Scientist: The target is a gammaproteobacterial acyl-CoA thioester hydrolase: MQNPIHQYDFRVYYEDTDAGGIVYYANYLKFLERARTEWLRSFGIEQHGLLEQNIGFVVKRVEMDYIAAAKFDDVLHVNTQIIELKRASMLFKQQIINSNNISLVSAQIRVACVDLKKMKPIAIPAFILGEISSVI

The starting binder is a nanobody, numbered sequentially: EVQLVESGGGLVQPGGSLRLSCTASGMSGEPATTGWYRQAPGNQRELAATIDKYGHTYYADSVKGRFTISRDKNTVYLQMNSLKPEDTAVYYCHLTDFDEDDIVDAYWGQGTQVTVSS

Computed backbone of the complex, before any changes:
Amino acid sequence: MQNPIHQYDFRVYYEDTDAGGIVYYANYLKFLERARTEWLRSFGIEQHGLLEQNIGFVVKRVEMDYIAAAKFDDVLHVNTQIIELKRASMLFKQQIINSNNISLVSAQIRVACVDLKKMKPIAIPAFILGEISSVI
Amino acid sequence: EVQLVESGGGLVQPGGSLRLSCTASGMSGEPATTGWYRQAPGNQRELAATIDKYGHTYYADSVKGRFTISRDKNTVYLQMNSLKPEDTAVYYCHLTDFDEDDIVDAYWGQGTQVTVSS
């Protein structure tokens, strides 16, 4: 059984692009991060509350394929799927497609749960682990 | 093989109390977290309460102050007080633990019906 896919939609603005009107390659990471934030929010988990407890999620590894360019004013769809849940980390499969259903980016991203004061790995809080594992 | 057995559901009048229990068997140790979820007809399954192996608890706002989750070894209890008709649902025990590679293992009970009506 496949884990659920969460979809996050947004429009490309000038601030996201270089002089040629094409999304600067590093900005795709920001789009992926926003999508993961909304994925977590869909479980009722808001990261600002976690920050108050010095709990954060940080990227440990990114594998990304740039398949085709996104342009100014494109509407993009980011698909997010968790493919591995571990004690202190999560592995995401994410894809960005445009309004013509053309794949632009394919990525796998590992995120670790950390104590933000010490910047050391910690276990994912039990209620978060429970919420995520309840749907996979 | 891990198995979860829920008990304690039933029919109760508004304002009444019930105590659910969930016993895990086939575990080699205490699970990392155990929780109670509930699902009313036509609704998505929602978290009611969780407890980890260190005793830290979390409650959904809808049950906070009325429900108490507690743990005794491999059995987790949900004391439900001041029950309301909107608490009517099938209550599921959900347990998480980790394998030797720290990958999450998760298990569901079969559910126990709680009905609150006059």
């Amino acid at each position: 059984m496949q884990n659920p896919i969460h979809q996050y939609d947004f429009r490309v603005y000038y601030e996201d692009t270089d002089a040629g009107g094409i999304v600067y390659y590093a900005n795709y990471l920001k789009f992926l991060e926003r999508a993961r934030t909304e994925w977590l929010r869909s479980f009722g988990i808001e990261q600002h509350g976690l920050l108050e407890q010095n709990i954060g999620f940080v990227v440990k590894r990114v594998e990304m394929d740039y398949i085709a360019a996104a342009k100014f004013d494109d509407v993009l769809h980011v698909n997010t799927q968790i493919i591995e849940l571990k004690r202190a980390s999560m592995l995401f499969k994410q894809q960005i497609i445009n309004s013509n259903n053309i794949s632009l980016v394919s990525a796998q991203i590992r995120v670790a749960c950390v104590d933000l004061k010490k910047m050391k790995p910690i276990a994912i809080p039990a209620f978060i682990l429970g919420e995520i594992s309840s749907v996979i | 093989e891990v198995q979860l057995v829920e008990s304690g559901g039933g029919l109760v009048q508004p304002g009444g109390s019930l105590r659910l229990s969930c016993t895990a068997s086939g575990m080699s140790g205490e699970p990392a977290t155990t929780g109670w979820y509930r699902q009313a007809p036509g609704n998505q399954r929602e978290l009611a309460a969780t407890i980890d192996k260190y005793g830290h608890t979390y409650y959904a706002d809808s049950v906070k102050g009325r429900f108490t989750i507690s743990r005794d070894k491999n059995t987790v209890y949900l004391q439900m007080n001041s029950l309301k008709p909107e608490d009517t649902a099938v209550y599921y025990c959900h347990l998480t633990d980790f394998d030797e590679d720290d990958i999450v293992d998760a298990y569901w009970g079969q559910g126990t019906q709680v009905t609150v009506s006059s």

Colleague: Every structure and binding effect here is a computational prediction, not a measurement.

Scientist: In the binder's CDR3 loop, Thr96 grazes target Leu129, Gly130 and Ser133, while Phe98 rests against Arg87 and Leu129. How would binding shift with T96S+F98H?

Colleague: It would likely weaken greatly. No reliable bound structure emerges. Both replacements reduce nonpolar surface, which may matter beside target Leu129.

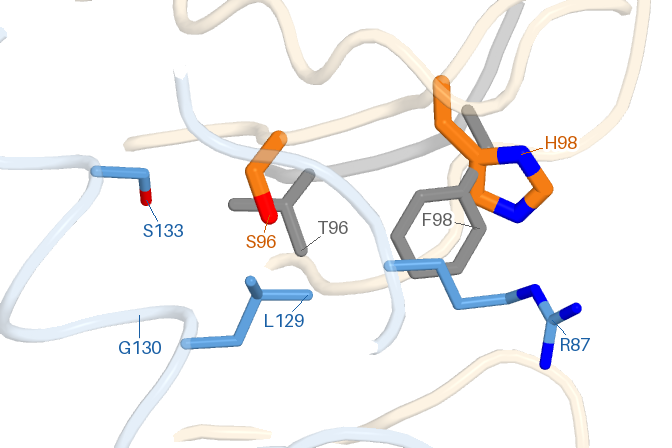
F98H and T96S near target Arg87, Leu129 and Ser133, with old side chains gray, new ones orange and target residues blue. Dashes in these pictures mark polar contacts in a single prediction; the text goes by what most predictions agree on, which may be fewer bonds.

Scientist: Binder Asp101 hydrogen-bonds through its backbone to target Lys86, and Asp102 makes a salt bridge and backbone hydrogen bond with target Arg87. Might T96E+D101S+D102E bind more poorly?

Colleague: Yes, poorer binding is expected. The new contacts are uncertain, but keeping a negative charge at 102 is not enough in this combination.

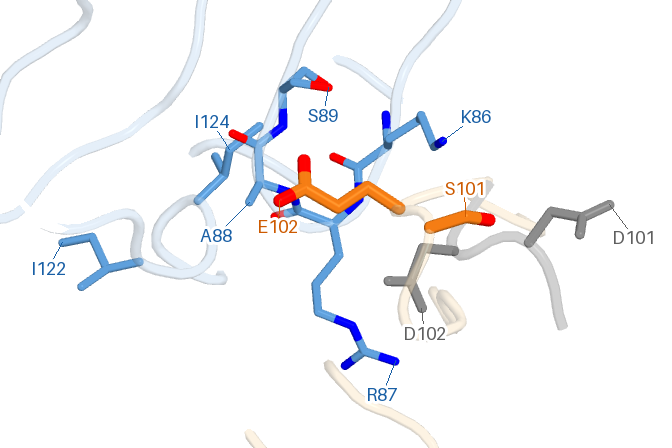
D102E and D101S overlaid on the earlier pose, near target Lys86 and Arg87.

Scientist: In CDR2, Asp52 touches target Ala126, and Tyr58 meets target Phe127. Does D52Y+Y58L+D102R reduce binding?

Colleague: Yes, predicted binding falls sharply, with no dependable placement. One plausible cause is that Arg102 turns attraction to target Arg87 into repulsion.

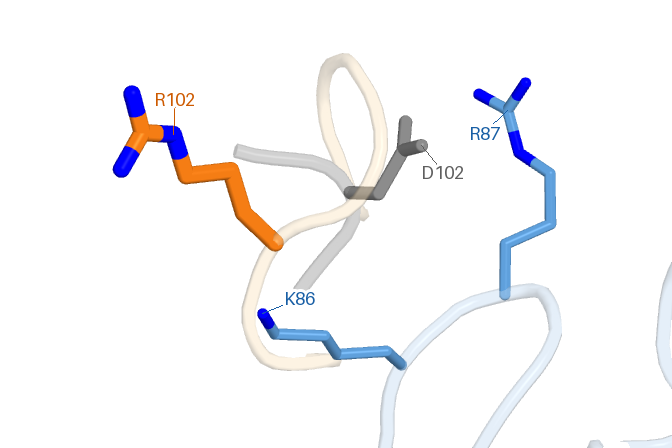
D102R beside target Lys86 and Arg87.

Scientist: Binder Thr96 and Phe98 lie by target Leu129, and Asp102 pairs with target Arg87. What does T96S+F98L+D102I do to binding?

Colleague: Decline, predicted to be steep. The geometry is unresolved, though isoleucine cannot form a salt bridge, which may contribute.

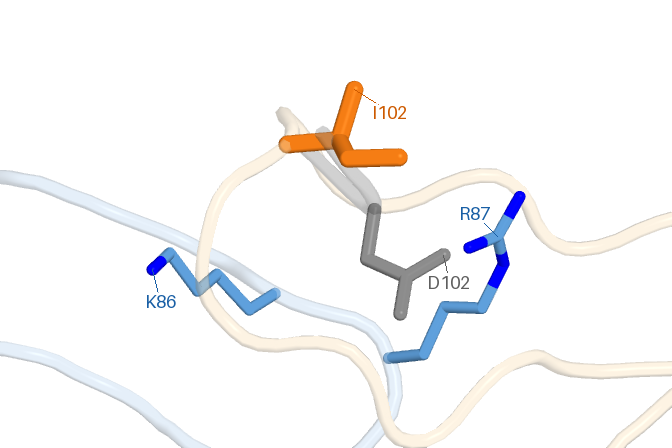
D102I beside target Lys86 and Arg87.

Scientist: Binder Ile103 touches target Lys86. Val104 contacts target Leu85, Lys86 and Leu129, pairing backbones with Leu85. Does F98M+I103E+V104Y make a better or worse binder?

Colleague: A much worse one, by prediction, with no clear docking. Tyrosine at 104 may be too bulky to let the backbones pair.

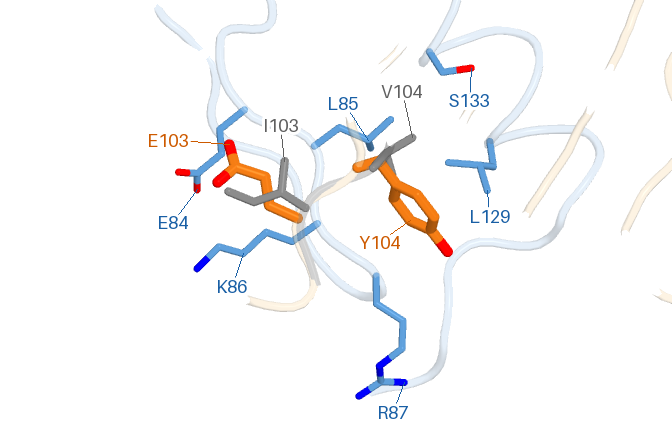
V104Y and I103E near target Leu85, Lys86 and Leu129.

Scientist: Thr33 in CDR1 only brushes target Ala126, and binder Tyr58 leans on target Phe127. How would binding shift with T33I+Y58R?

Colleague: It would probably strengthen, making this the best design so far. Ile33 now sits against Ala126, and Arg58 keeps the Phe127 contact. A larger hydrophobic side chain plausibly suits alanine's methyl group, though either replacement could be responsible.

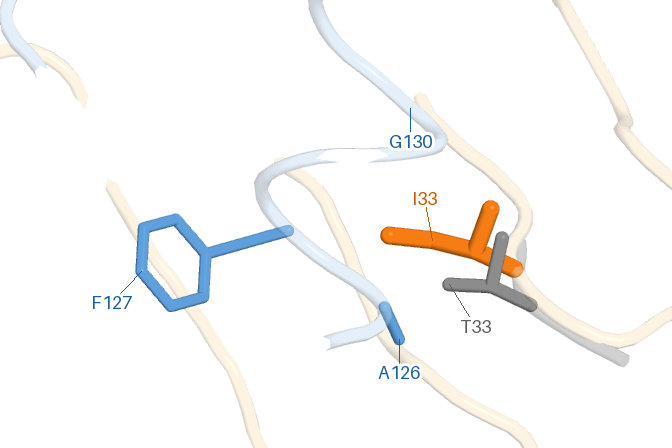
T33I near target Ala126, Phe127 and Gly130.

Scientist: In that design, Arg58 meets target Phe127, Ile103 touches target Glu84 and Lys86, and Val104 touches target Leu85 and Lys86. Might R58H+I103Y+V104A bind more poorly?

Colleague: No, it should bind better, and all three replacements carry forward. His58 and Tyr103 keep the same partners, while Ala104 loses Lys86 but retains the packing and backbone bond with Leu85. Alanine may let the backbones settle together while tyrosine covers the neighboring side chains.

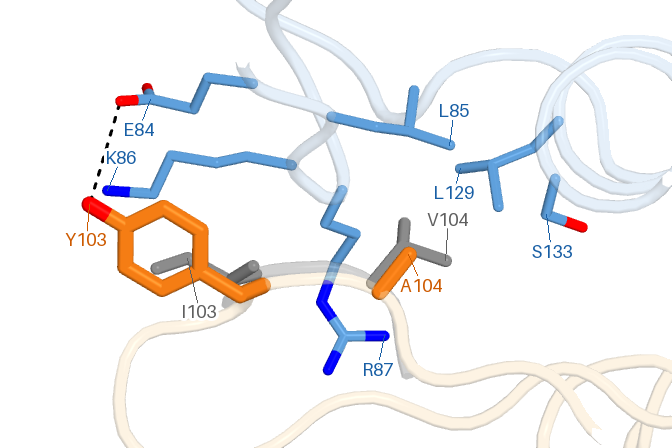
V104A and I103Y along target Glu84, Leu85 and Lys86.

Scientist: Binder His94 lies against target Ser133 and Ser134, while Tyr103 and Ala104 line the target strand from Glu84 to Lys86. Does H94F+Y103N+A104F reduce binding?

Colleague: Yes, a large reduction is predicted, without a trustworthy structure. As with tyrosine earlier, a ring at 104 may crowd the strand.

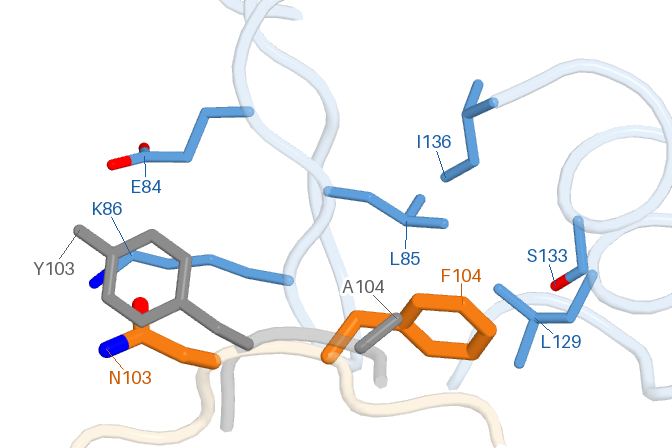
A104F and Y103N near target Glu84, Leu85 and Lys86.

Scientist: Binder Ile33 contacts target Ala126 and Leu129, Phe98 contacts target Arg87 and Leu129, and Asp101 bonds to target Lys86. A verdict on I33D+F98Y+D101E?

Colleague: Decline, and a large one is expected. No convincing complex forms, but aspartate at 33 would put a charge against a nonpolar patch, which is probably costly.

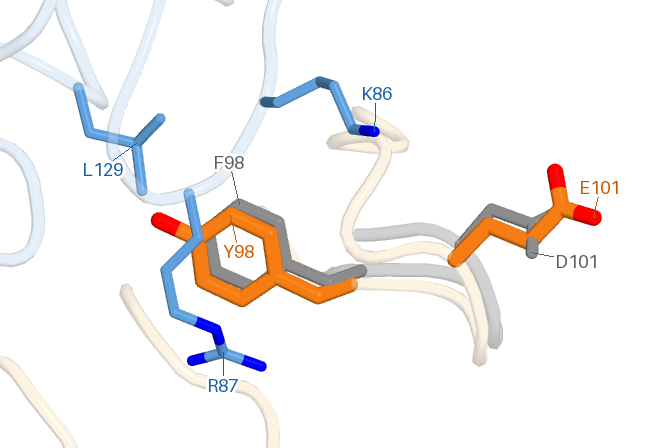
F98Y and D101E near target Lys86, Arg87 and Leu129.

Scientist: Binder Asp52 skims target Ala126, His58 meets target Phe127, and Asp102 holds target Arg87. Is the D52Y+H58Y+D102Y mutant a better or worse binder?

Colleague: A far worse binder is predicted, its placement uncertain. Losing the salt bridge is a likely factor, though added bulk at 52 could also matter.

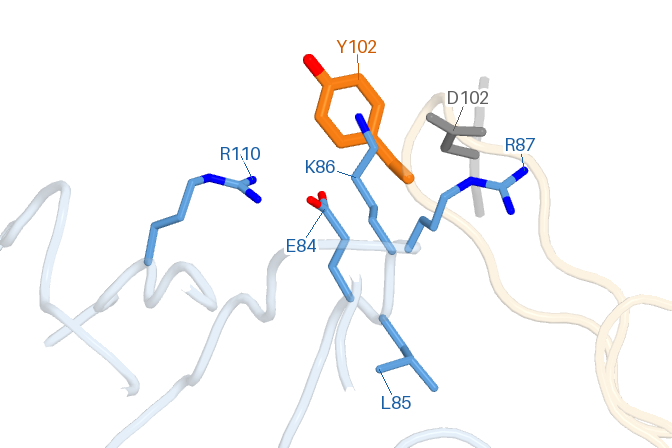
D102Y overlaid on the earlier pose, near target Lys86 and Arg87.

Scientist: Binder Ile33 and Phe98 share target Leu129, and touch Ala126 and Arg87 respectively. How would binding shift with I33L+F98Y?

Colleague: It would probably not shift, so the best design so far stands. Leu33 keeps only Ala126, and Tyr98 keeps both partners. Binder Thr96 gains packing against target Leu129 and Ser133, and His94 bonds to the Ser133 backbone, perhaps compensating. Tyr98 seems tolerable, which points to I33D or D101E in the earlier decline.

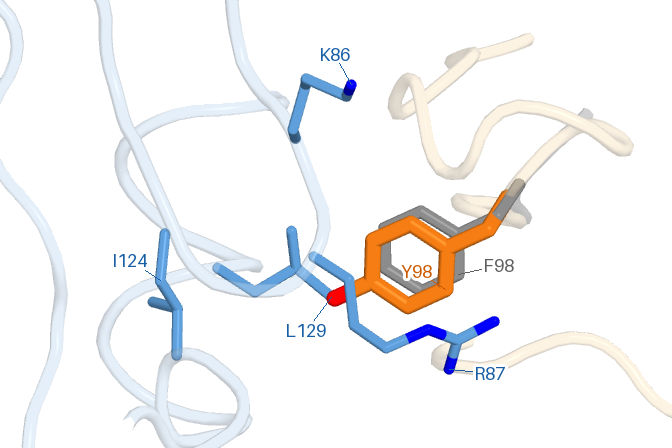
F98Y near target Arg87 and Leu129.

Scientist: Binder His94 touches target Ser133 and Ser134, Phe98 target Arg87 and Leu129, and Tyr103 target Glu84 and Lys86. Might H94M+F98P+Y103V bind more poorly?

Colleague: Yes, much poorer binding is expected, with no settled arrangement. Proline may distort CDR3, and valine offers the strand less surface than tyrosine.

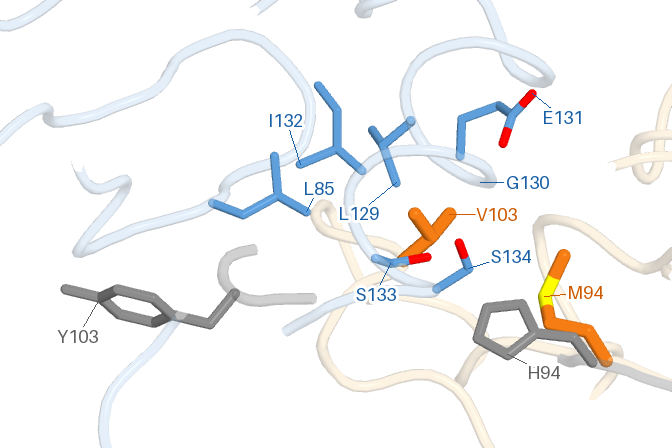
Y103V and H94M overlaid on the earlier pose, with target Leu85, Ser133 and Ser134.

Scientist: Binder Glu30 and Asp97 have no lasting target contact, whereas Phe98 meets target Arg87 and Leu129. Does E30D+D97L+F98I reduce binding?

Colleague: No, it increases predicted binding, and this becomes the best design so far. Asp30 and Leu97 still make no stable contact, and Ile98 keeps only Arg87. Target Leu129 now meets binder Thr96 and Ala104 instead of Ile33, and binder Asp101 loses its bond to Lys86. The loop may have resettled, but these contacts do not clearly explain the gain.

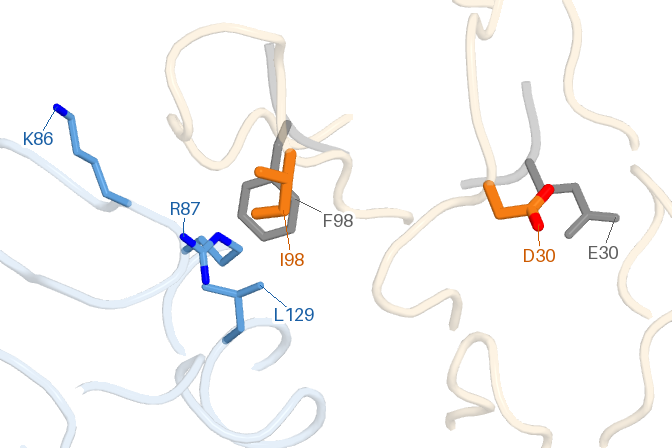
F98I and E30D, with target Lys86, Arg87 and Leu129.

Scientist: Binder Thr50 and Asp52 lightly touch target Phe127 and Ala126 respectively, and Ile98 rests on target Arg87. A verdict on T50K+D52Y+I98R?

Colleague: Decline, predicted to be severe. The contacts cannot be assigned, but Arg98 may repel Arg87, and the larger CDR2 residues may crowd the target helix.

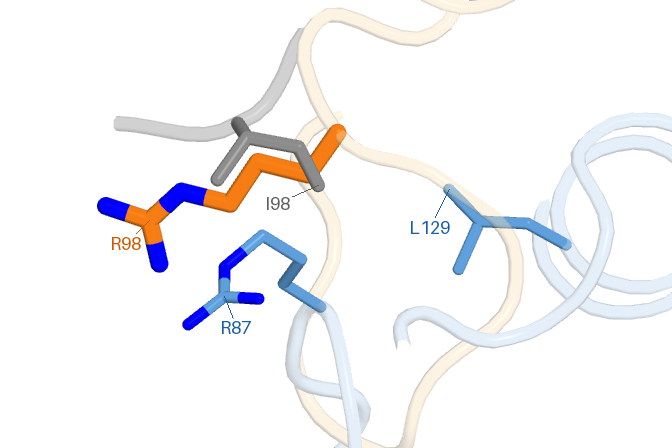
I98R overlaid on the earlier pose, near target Arg87 and Leu129.

Scientist: Binder Ile33 touches target Ala126, Thr96 meets target Leu129 and hydrogen-bonds to Ser133, and Asp102 pairs with target Arg87. Does I33H+T96L+D102Q make a better or worse binder?

Colleague: A far worse one, as modelled. His33 touches Ala126 and target Gly130. Gln102 still hydrogen-bonds to Arg87, backbone pairing included, but lacks the salt bridge. Leu96 keeps Leu129 but loses the Ser133 bond. Binder His94 trades its packing for a bond to Ser133, and Ala104 leaves Leu129. The missing charge and hydroxyl may both matter.

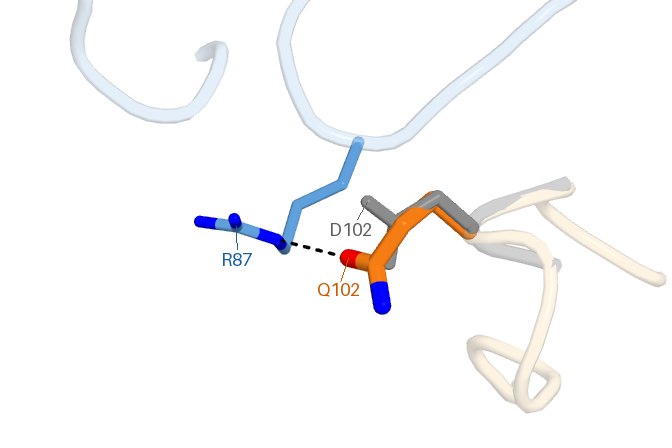
D102Q beside target Arg87.

Scientist: Binder Tyr103 now hydrogen-bonds to target Glu84, with His94 still on the two target serines and Asp102 on Arg87. How would binding shift with H94F+D102T+Y103A?

Colleague: It would likely weaken greatly. No credible bound model results, perhaps because the salt bridge and the tyrosine's contacts go together.

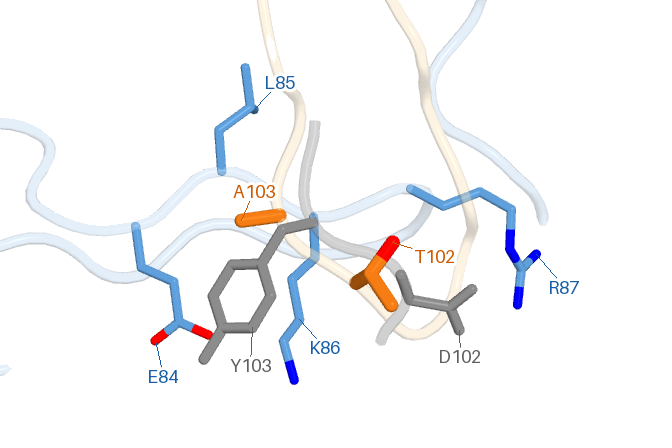
Y103A and D102T overlaid on the earlier pose, along target Glu84 to Arg87.

Scientist: Binder Asp101 grazes target Lys86, and Ala106 sits against target Ser133. Might D101R+A106R bind more poorly?

Colleague: Yes, poorer binding is expected. Arg101 remains marginal, and Arg106 reaches target Ile136 instead. Binder Tyr37, Leu47 and Asp52 gain helix contacts, but Thr96 loses target Leu129 and Ser133, and His94 loses Ser134. The long arginine at 106 may displace CDR3 from the helix.

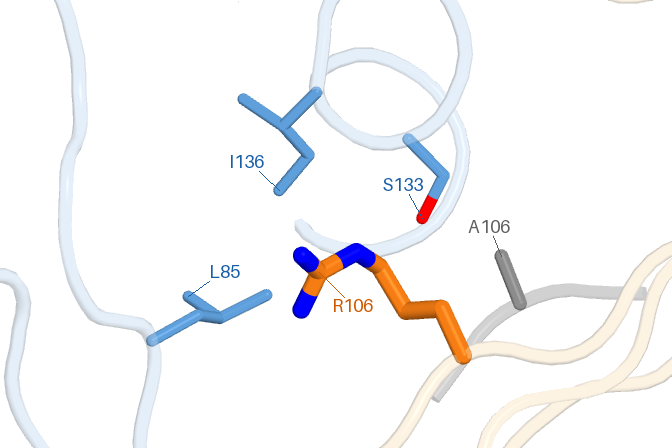
A106R near target Leu85, Ser133 and Ile136.

Scientist: Binder Asp52 brushes target Ala126, Thr96 holds target Leu129 and Ser133, and Ile98 touches target Arg87. Does D52S+T96E+I98F reduce binding?

Colleague: Yes, predicted binding drops steeply, leaving the geometry unclear. Phe98 was accommodated earlier, so a charge at 96 beside Leu129 is a likelier cause, though it is not isolated.

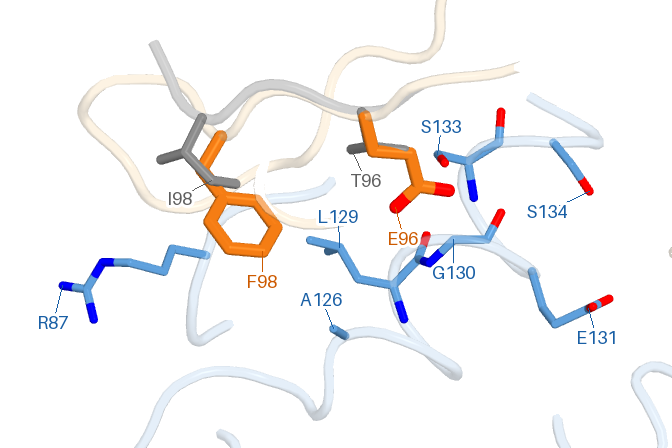
T96E and I98F overlaid on the earlier pose, near target Arg87, Leu129 and Ser133.

Scientist: Which design is best overall?

Colleague: The one carrying E30D+T33I+Y58H+D97L+F98I+I103Y+V104A. It is predicted to bind far better than the start, with moderate confidence in its interface: EVQLVESGGGLVQPGGSLRLSCTASGMSGDPAITGWYRQAPGNQRELAATIDKYGHTHYADSVKGRFTISRDKNTVYLQMNSLKPEDTAVYYCHLTLIDEDDYADAYWGQGTQVTVSS

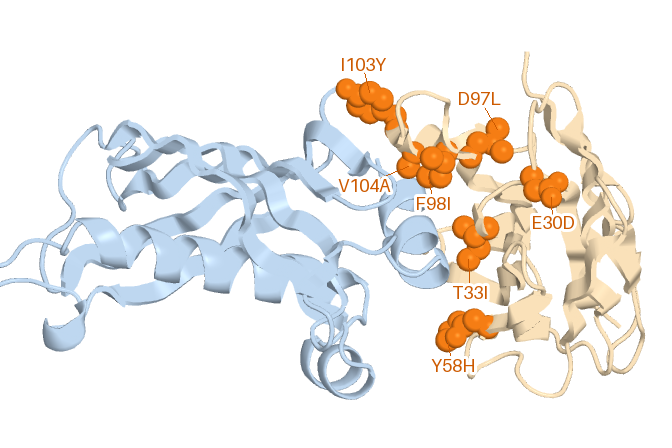
The final complex, with the target pale blue, the binder pale orange and side chains that differ from the start as orange spheres.

Scientist: What does this target want from a binder?

Colleague: The predictions favor a CDR3 that pairs backbones with target Leu85 and Arg87, using Asp102 for the salt bridge, tyrosine at 103 against target Glu84 and Lys86, and a small residue at 104. Isoleucine or a phenyl ring at 98 can lie against Arg87.

Along the target helix, they favor an aliphatic binder residue at 33 over Ala126, Thr96 against Leu129 and Ser133, and His94 and a small Ala106 by the serines. Binder position 58 accepts several side chains against Phe127, while framework Tyr37, Leu47 and Trp108 complete the surface.

They disfavor replacing binder Asp102, putting rings at 104 or tyrosine at 52, acids at 33 or 96, and arginine at 98 or 106. Every mutant combines replacements, so these preferences for single positions remain inferences.